The target is large ribosomal subunit protein bL17 from Acinetobacter baylyi: MRHRNSGVKLGRTSSHRKAMFQNLANSLFEHELIKTTVPKAKELRRVAEPLITLAKNDTVANRRLAFARTRSAATVGKLFTVLGPRYKERNGGYLRVLKAGFRAGDAAPMAYVELVDREVNTSAE

We start from this antibody Fv, numbered sequentially along each chain: VH: QVQLVQSGAEVKKPGSSVKVSCKASGGTFNIENISWVRQAPGQGLEYLGYIISVIGITNYNEKFKGRVTITADKSTSTAYMELSSLRSEDTAVYYCARFSQIIDDFDDEDMVWGQGTMVTVSS VL: DVVMTQSPLSLPVTLGQPASISCRSSQSLLQFNGNNSLNWFQQRPGQSPRRLIYKGSNRDSGVPDRFSGSGSGTDFTLKISRVEAEDVGVYYCMQDFDLRWTFGQGTKLEIK

In silico complex, binder last:
Amino acid sequence: MRHRNSGVKLGRTSSHRKAMFQNLANSLFEHELIKTTVPKAKELRRVAEPLITLAKNDTVANRRLAFARTRSAATVGKLFTVLGPRYKERNGGYLRVLKAGFRAGDAAPMAYVELVDREVNTSAE
Amino acid sequence: QVQLVQSGAEVKKPGSSVKVSCKASGGTFNIENISWVRQAPGQGLEYLGYIISVIGITNYNEKFKGRVTITADKSTSTAYMELSSLRSEDTAVYYCARFSQIIDDFDDEDMVWGQGTMVTVSS
Amino acid sequence: DVVMTQSPLSLPVTLGQPASISCRSSQSLLQFNGNNSLNWFQQRPGQSPRRLIYKGSNRDSGVPDRFSGSGSGTDFTLKISRVEAEDVGVYYCMQDFDLRWTFGQGTKLEIK
């Protein structure tokens, strides 16, 4: 250990929380725009941004570390071949979090999480 | 100070389309929501839809889904609302409006309305 | 969609007297953080709407302090402590809970 933060249930036995954030990060890297709750968006930033920084230097060690954190070969491939090169000259701040209102029922605050400088409208062309 | 300037009044025939523009000046267009609202003569305000211009996401009032299209052009700081298959019931003043929302910062949510665009649909 | 219901729809008021407008929503507008997704607008004759109140009770910039908003959840009130001639117009409540707007029917304030 360490693993402790404001997400208190994450840690030694929080296999559901770990898997959830792996899935969120993989979804973010795949789609480059997702909608989730504000607490998840903030924690996702802490998980996802270091992976992009890691991907700027394509080495076997770094690919192995990225796989350990994402458990997805597809994500590792995109990180090192697409995202790392895209953000090479950017010093952090790869994610943008925007308010998306509140969810009915529990009134949870919602957010869009986007990779900055993602391909908008060009993928639709 | 941010201002929204809309295109001029239009007279249209039933079955045609109208495209109203909304140009932002004096601020950063790409970080705001742009919403569209209309008001028929003597009637209340009716929501049409929005665009989150920085990410290009749209949402439409179900009543108008299929007839309304909202777009934005970042290079000109201009949003557009197009209403197709016009009917006499679409005669109204059309407004654009925006306000800024930044996550975890609720200290200022200014709102600005355009001056309105009269669209008249007559046979 | 969220339905917003205003009352009264017509409000004649004597100059200098208080006025009160009620708004009820079909679902709670209370956010997790304790704010409410409820706005009040004024539309003077021939003009664009102008926001008076946001988040249930916050006055917008340049709005006189005789305007106040109150309420929480599903029931909200706009109050004008002392009506002035320039207050003539139509008042709307509006919800923006999920970014999609819904307006009340409007309340026409007149000087009698």

None of these binders has been made or tested, so every structure and binding effect is a prediction.

## Design 1: VH 104

We begin with VH Asp104 to Phe, and this variant is predicted to bind about as well as the start. The aspartate only grazes target Lys42, and the phenylalanine finds no lasting partner as the binder shifts position. The start remains the running best.

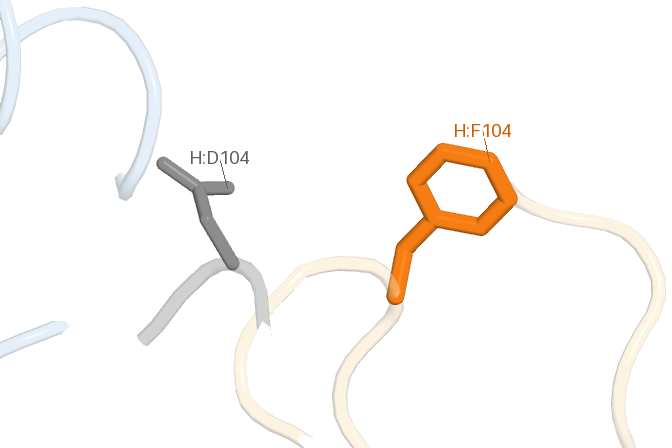
VH Asp104 to Phe, with the old binder overlaid on the new pose, the old side chain gray and the new one orange; target residues, blue in close-ups, are too distant to appear. Each close-up shows one of several predicted models, with close polar atoms joined by dashes; the discussion ignores those that don't recur across predictions.

## Design 2: VH 101 and 104, VL 31

Now we combine VH Gln101 to Ile, VH Asp104 to Phe and VL Gln31 to Tyr. For predicted binding, the combination is beneficial, and it becomes the running best.

The binder repositions, and this time VH Phe104 lies against target Val38, Lys42, Arg45 and Val97. Remember that lysine and arginine have long hydrocarbon stems on which a ring can rest. Where VH Gln101 leaned on target Lys99, Ile101 touches Leu98 and makes a backbone hydrogen bond with Lys99. VH Ile103 likewise pairs with the backbone of target Val97, so CDR-H3 now grips a target strand. VL Tyr31 keeps the glutamine's contact with target Phe102 and adds Lys99. We cannot credit any single replacement.

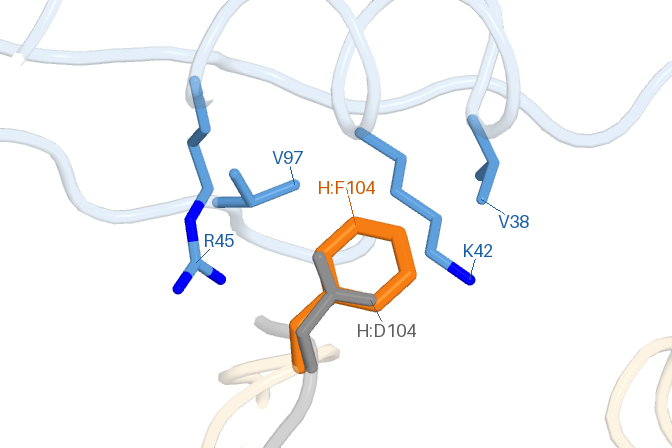
VH Asp104 to Phe beside target Val38, Lys42, Arg45 and Val97, with the old binder overlaid on the new pose.

## Design 3: VL 32

Carrying VL Phe32 to Val, the binder is expected to attach more firmly, so we keep it. Both side chains touch target Val38 and Pro109, but now VH Ile103 also reaches target Val38. Perhaps the smaller residue lets the neighboring loop settle closer.

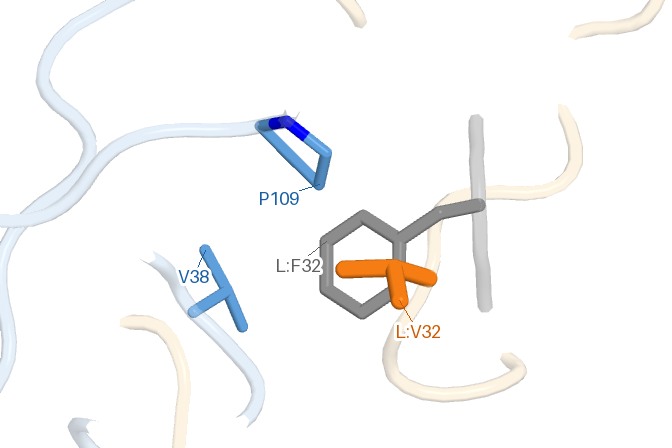
VL Phe32 to Val beside target Val38 and Pro109.

## Design 4: VH 104, VL 31 and 32

With VH Phe104 to Asp, VL Tyr31 to Asn and VL Val32 to Phe, the modelled interface binds far worse than the running best. VH Asp104 trades the ring's broad packing for a salt bridge with target Lys42. VL residue 31 moves from target Lys99 to Phe102, and VL residue 32 leaves target Val38 for Ala107 and Ala108. The binder shifts, and VH Ile101 loses its backbone bond to target Lys99. The new contacts apparently cannot compensate.

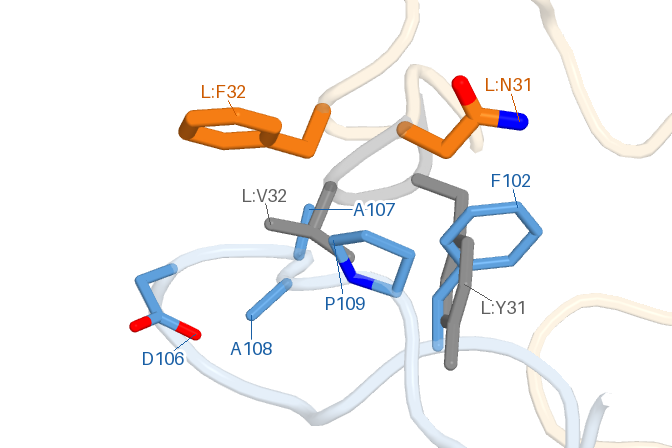
VL Val32 to Phe and Tyr31 to Asn near target Phe102, Ala107, Ala108 and Pro109, with the old binder overlaid on the new pose.

## Design 5: VH 31 and 102

Next come VH Ile31 to Ser and VH Ile102 to Arg. The pair benefits computed binding and joins the running best. Both isoleucines rested against target Arg96. The serine now hydrogen-bonds to it, while VH Arg102 lies along target Arg96 and Leu98. That brings like charges together, so we might infer that the hydrogen bonding and packing outweigh the repulsion.

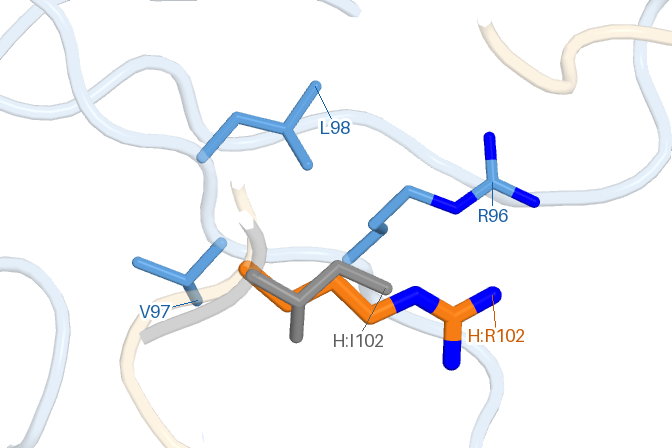
VH Ile102 to Arg beside target Arg96, Val97 and Leu98.

## Design 6: VL 96

Carrying VL Asp96 to Met, the binder is predicted to attach far less firmly. The aspartate made a backbone hydrogen bond to target Lys99; with methionine, the binder cannot be placed reliably. Aspartate may support the loop's shape or complement the lysine's charge, but we have no trustworthy structure to check.

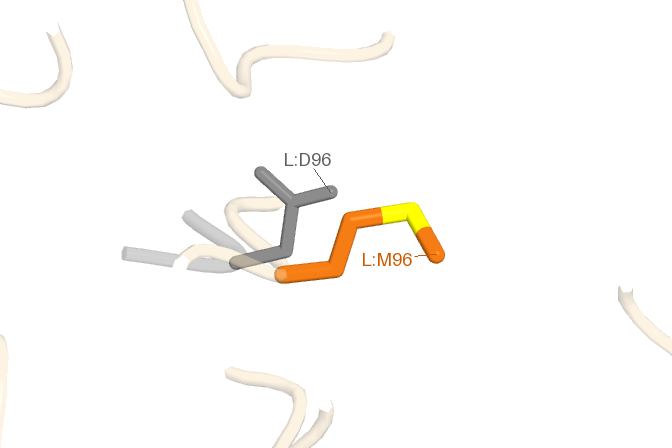
VL Asp96 to Met, with the old binder overlaid on the new pose and no target residue close enough to draw.

## Design 7: VH 103

For the VH Ile103 to Phe variant, predicted binding is far worse. Isoleucine nestles among target Val38, Val97, Leu98, Lys99 and Ala111. The ring preserves the backbone bond to Val97 but loses Leu98 and Ala111, and as the binder moves, VH Phe104 leaves target Val38. Both side chains are hydrophobic, so shape is the likely problem.

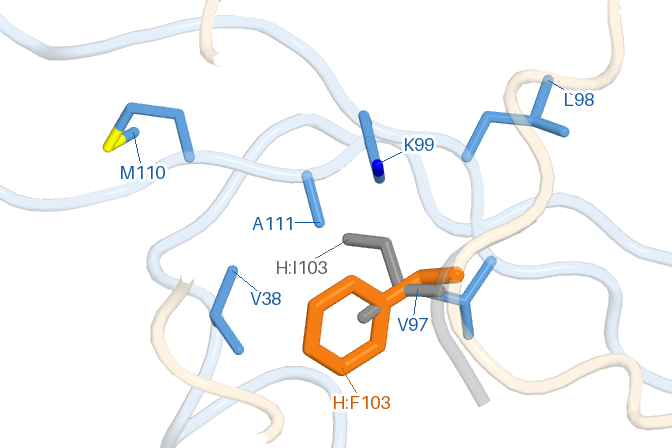
VH Ile103 to Phe among target Val38, Val97, Leu98, Lys99 and Ala111.

## Design 8: VH 30 and 57, VL 97

Here we make VH Asn30 to Asp, VH Ile57 to Lys and VL Phe97 to Tyr. For modelled binding, the set is slightly beneficial, and we carry it forward. VH residue 30 loses its contact with target Glu119, VH Lys57 only brushes target Tyr112 where isoleucine packed, and VL residue 97 stays against target Phe102. These contacts do not explain the small gain.

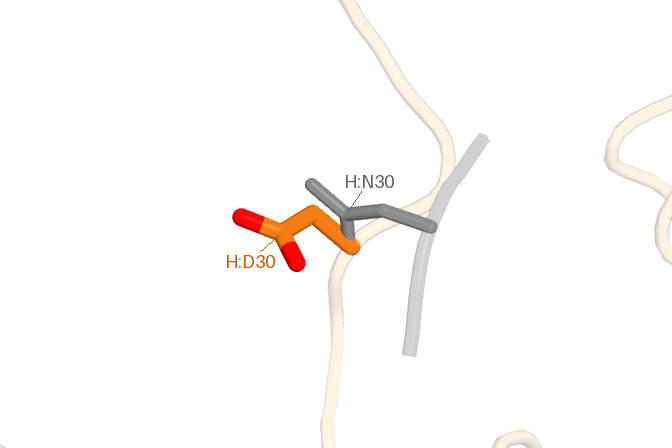
VH Asn30 to Asp, with the old binder overlaid on the new pose and no target residue within drawing range.

## Design 9: VH 32, 57 and 104

Carrying VH Glu32 to Asp, VH Lys57 to Ile and VH Phe104 to Asp, the binder is expected to hold less firmly. VH residue 32, previously unengaged, forms a salt bridge with target Arg96 but also approaches the negative Glu114. VH Ile57 regains target Tyr112. VH Asp104 hydrogen-bonds to the backbone of target Val97 but gives up Val38, Lys42 and Arg45, which may be part of the cost.

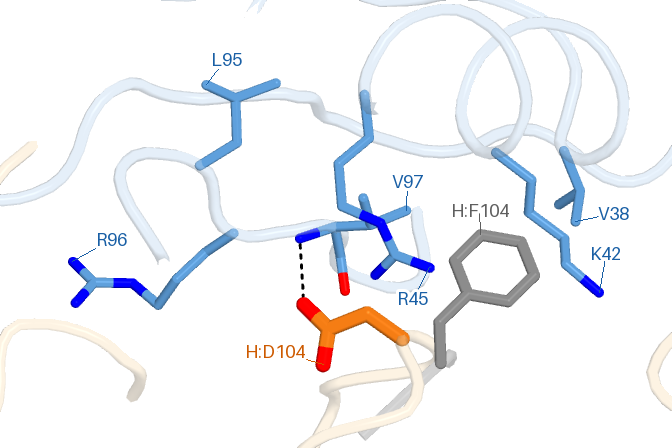
VH Phe104 to Asp near target Val38, Lys42, Arg45 and Val97.

## Design 10: VH 54, 55 and 101

With VH Val54 to Trp, VH Ile55 to His and VH Ile101 to Gln, the interface is predicted to bind worse. Tryptophan rests on target Arg118 in place of a backbone hydrogen bond, and histidine keeps target Leu33 but loses Tyr112. VH Gln101 retains the isoleucine's contacts. That points toward the CDR-H2 pair, though neither is tested alone.

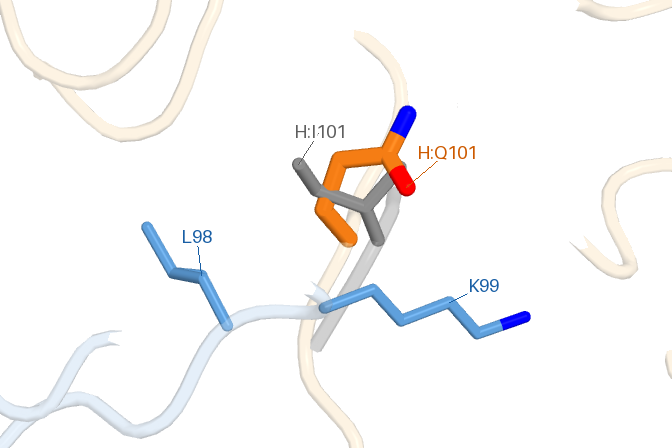
VH Ile101 to Gln beside target Leu98 and Lys99.

## Design 11: VH 31 and 104, VL 98

Now take VH Ser31 to Ile, VH Phe104 to Asp and VL Asp98 to Asn. Together they harm computed binding. VH Ile31 touches target Arg96, while the serine has no stable contact in the running best. But VH Asp104 again keeps only target Val97, and VL Asn98 merely skims target Lys99 and Phe102, loosening the aspartate's contact with that ring. Lost packing plausibly dominates.

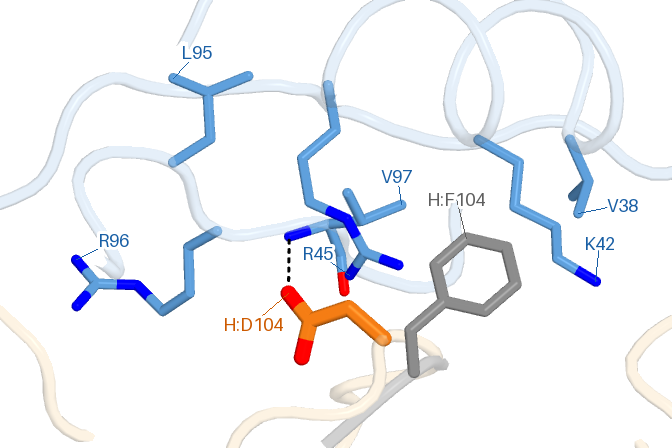
VH Phe104 to Asp with target Val38, Lys42, Arg45 and Val97.

## Design 12: VH 33

Carrying VH Asn33 to Gln, the binder probably attaches less firmly, though the prediction is uncertain. Neither amide touches the target consistently, and the contacts gained elsewhere do not explain a decline.

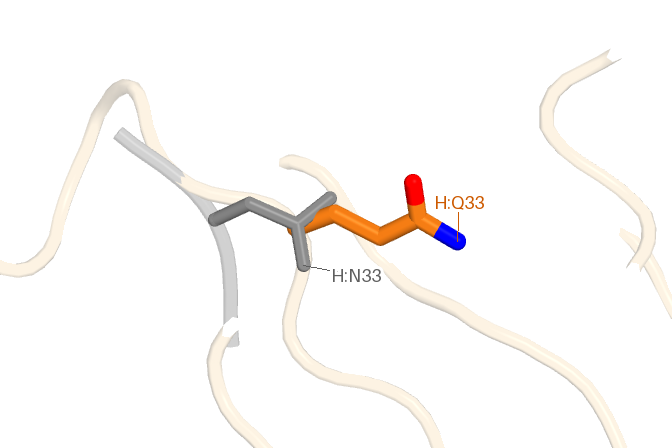
VH Asn33 to Gln, with no target residue near enough to show.

## Design 13: VH 101

For the VH Ile101 to Glu variant, modelled binding is far worse. The backbone bond to target Lys99 survives, but contact with Leu98 disappears, and VH Phe104 loses target Val38. Recall that glutamine, similar in size, kept Leu98 in design 10. This suggests that a negative charge is costly against this hydrophobic spot, even with a lysine nearby.

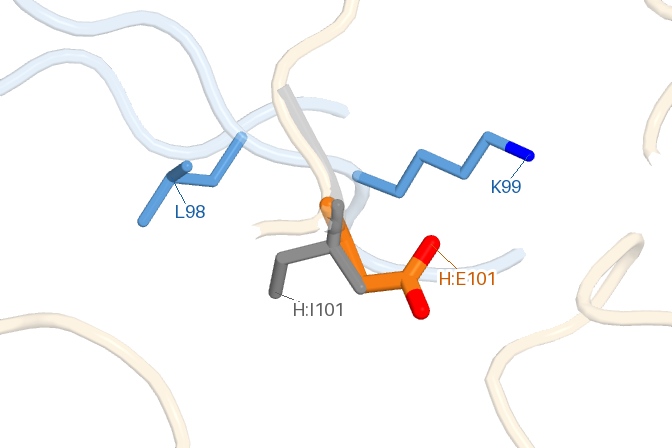
VH Ile101 to Glu beside target Leu98 and Lys99.

## Design 14: VH 55 and 104, VL 31

We turn to VH Ile55 to Gln, VH Phe104 to Asn and VL Tyr31 to Met. For predicted binding, these are very harmful. No dependable arrangement emerges, so we can only suspect that amides poorly replace the hydrophobic contacts around target Leu33, Tyr112 and Val38. Removing the ring from target Lys99 may also matter.

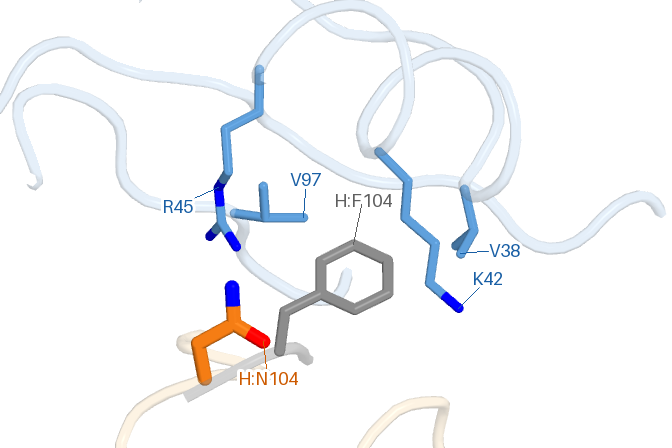
VH Phe104 to Asn with target Val38, Lys42, Arg45 and Val97.

## Design 15: VH 55, 56 and 101

Carrying VH Ile55 to Asn, VH Gly56 to Ile and VH Ile101 to Glu, the binder is expected to attach far less firmly. The original isoleucines covered target Leu33, Tyr112 and Leu98, while the glycine had no regular partner. The new placement is too uncertain to interpret, although the glutamate was already damaging alone.

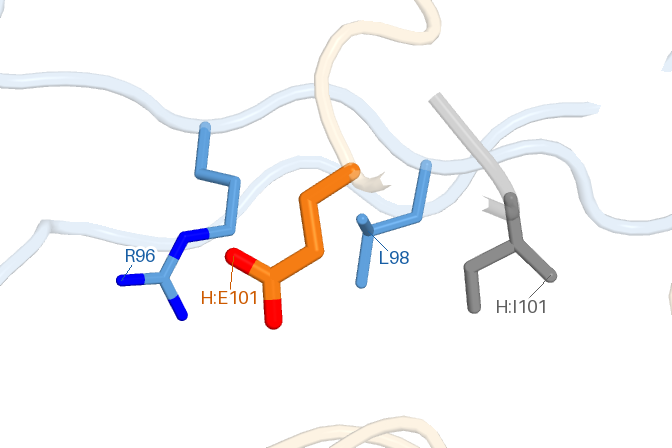
VH Ile101 to Glu near target Arg96 and Leu98, with the old binder overlaid on the new pose.

## Design 16: VH 104, VL 31 and 98

With VH Phe104 to Asp, VL Tyr31 to Asp and VL Asp98 to Asn, the computed interface binds far worse. VH Asp104 forms a salt bridge with target Arg45 but loses Val38 and Lys42. VL Asp31 leaves target Lys99 for Phe102, whose backbone now hydrogen-bonds to VL Asn98. As the binder shifts, VH Ile103 and VL Val32 release target Val38, and VL Asp96 loses target Lys99. Those losses likely outweigh the salt bridge.

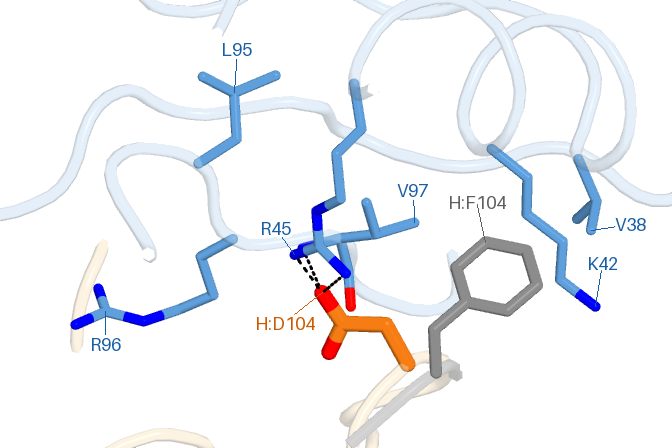
VH Phe104 to Asp beside target Val38, Lys42, Arg45 and Val97.

## What this target wants

The overall best is design 8, which includes the replacements from designs 2, 3 and 5 and is predicted to bind far better than the start: VH: QVQLVQSGAEVKKPGSSVKVSCKASGGTFDSENISWVRQAPGQGLEYLGYIISVIGKTNYNEKFKGRVTITADKSTSTAYMELSSLRSEDTAVYYCARFSIRIFDFDDEDMVWGQGTMVTVSS VL: DVVMTQSPLSLPVTLGQPASISCRSSQSLLYVNGNNSLNWFQQRPGQSPRRLIYKGSNRDSGVPDRFSGSGSGTDFTLKISRVEAEDVGVYYCMQDYDLRWTFGQGTKLEIK

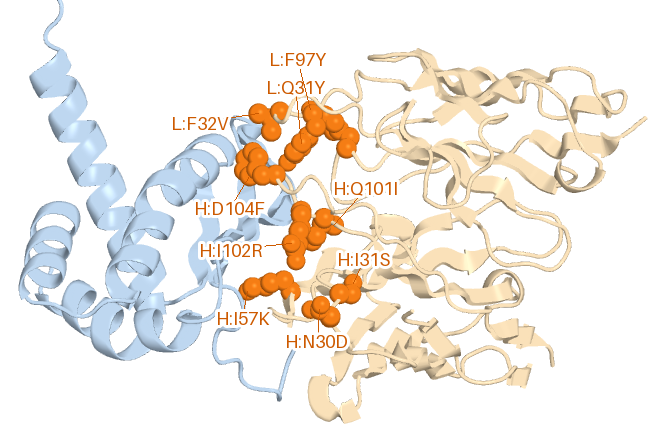
The final complex, with the target pale blue, the binder pale orange and side chains that differ from the start as orange spheres.

The predictions favor a CDR-H3 that pairs its backbone with target Val97 and Lys99 and surrounds those bonds with hydrophobic side chains. That means isoleucine at VH 101 and 103, and phenylalanine at VH 104, provided the loop seats it against target Val38, Lys42 and Arg45. Beside target Arg96, they favor VH Ser31 and Arg102 as a pair.

Around that core, they favor a compact valine at VL 32 and aspartate at VL 96. With less direct evidence, they support hydrophobic VH Ile55 against target Leu33 and Tyr112, and rings at VL 31 and 97 against target Lys99 and Phe102, respectively.

They discourage phenylalanine at VH 103 or VL 32, methionine at VL 96 and glutamate at VH 101. And although this target surface is rich in positive charge, every combination that puts aspartate back at VH 104 is predicted to bind worse, even when it gains a salt bridge.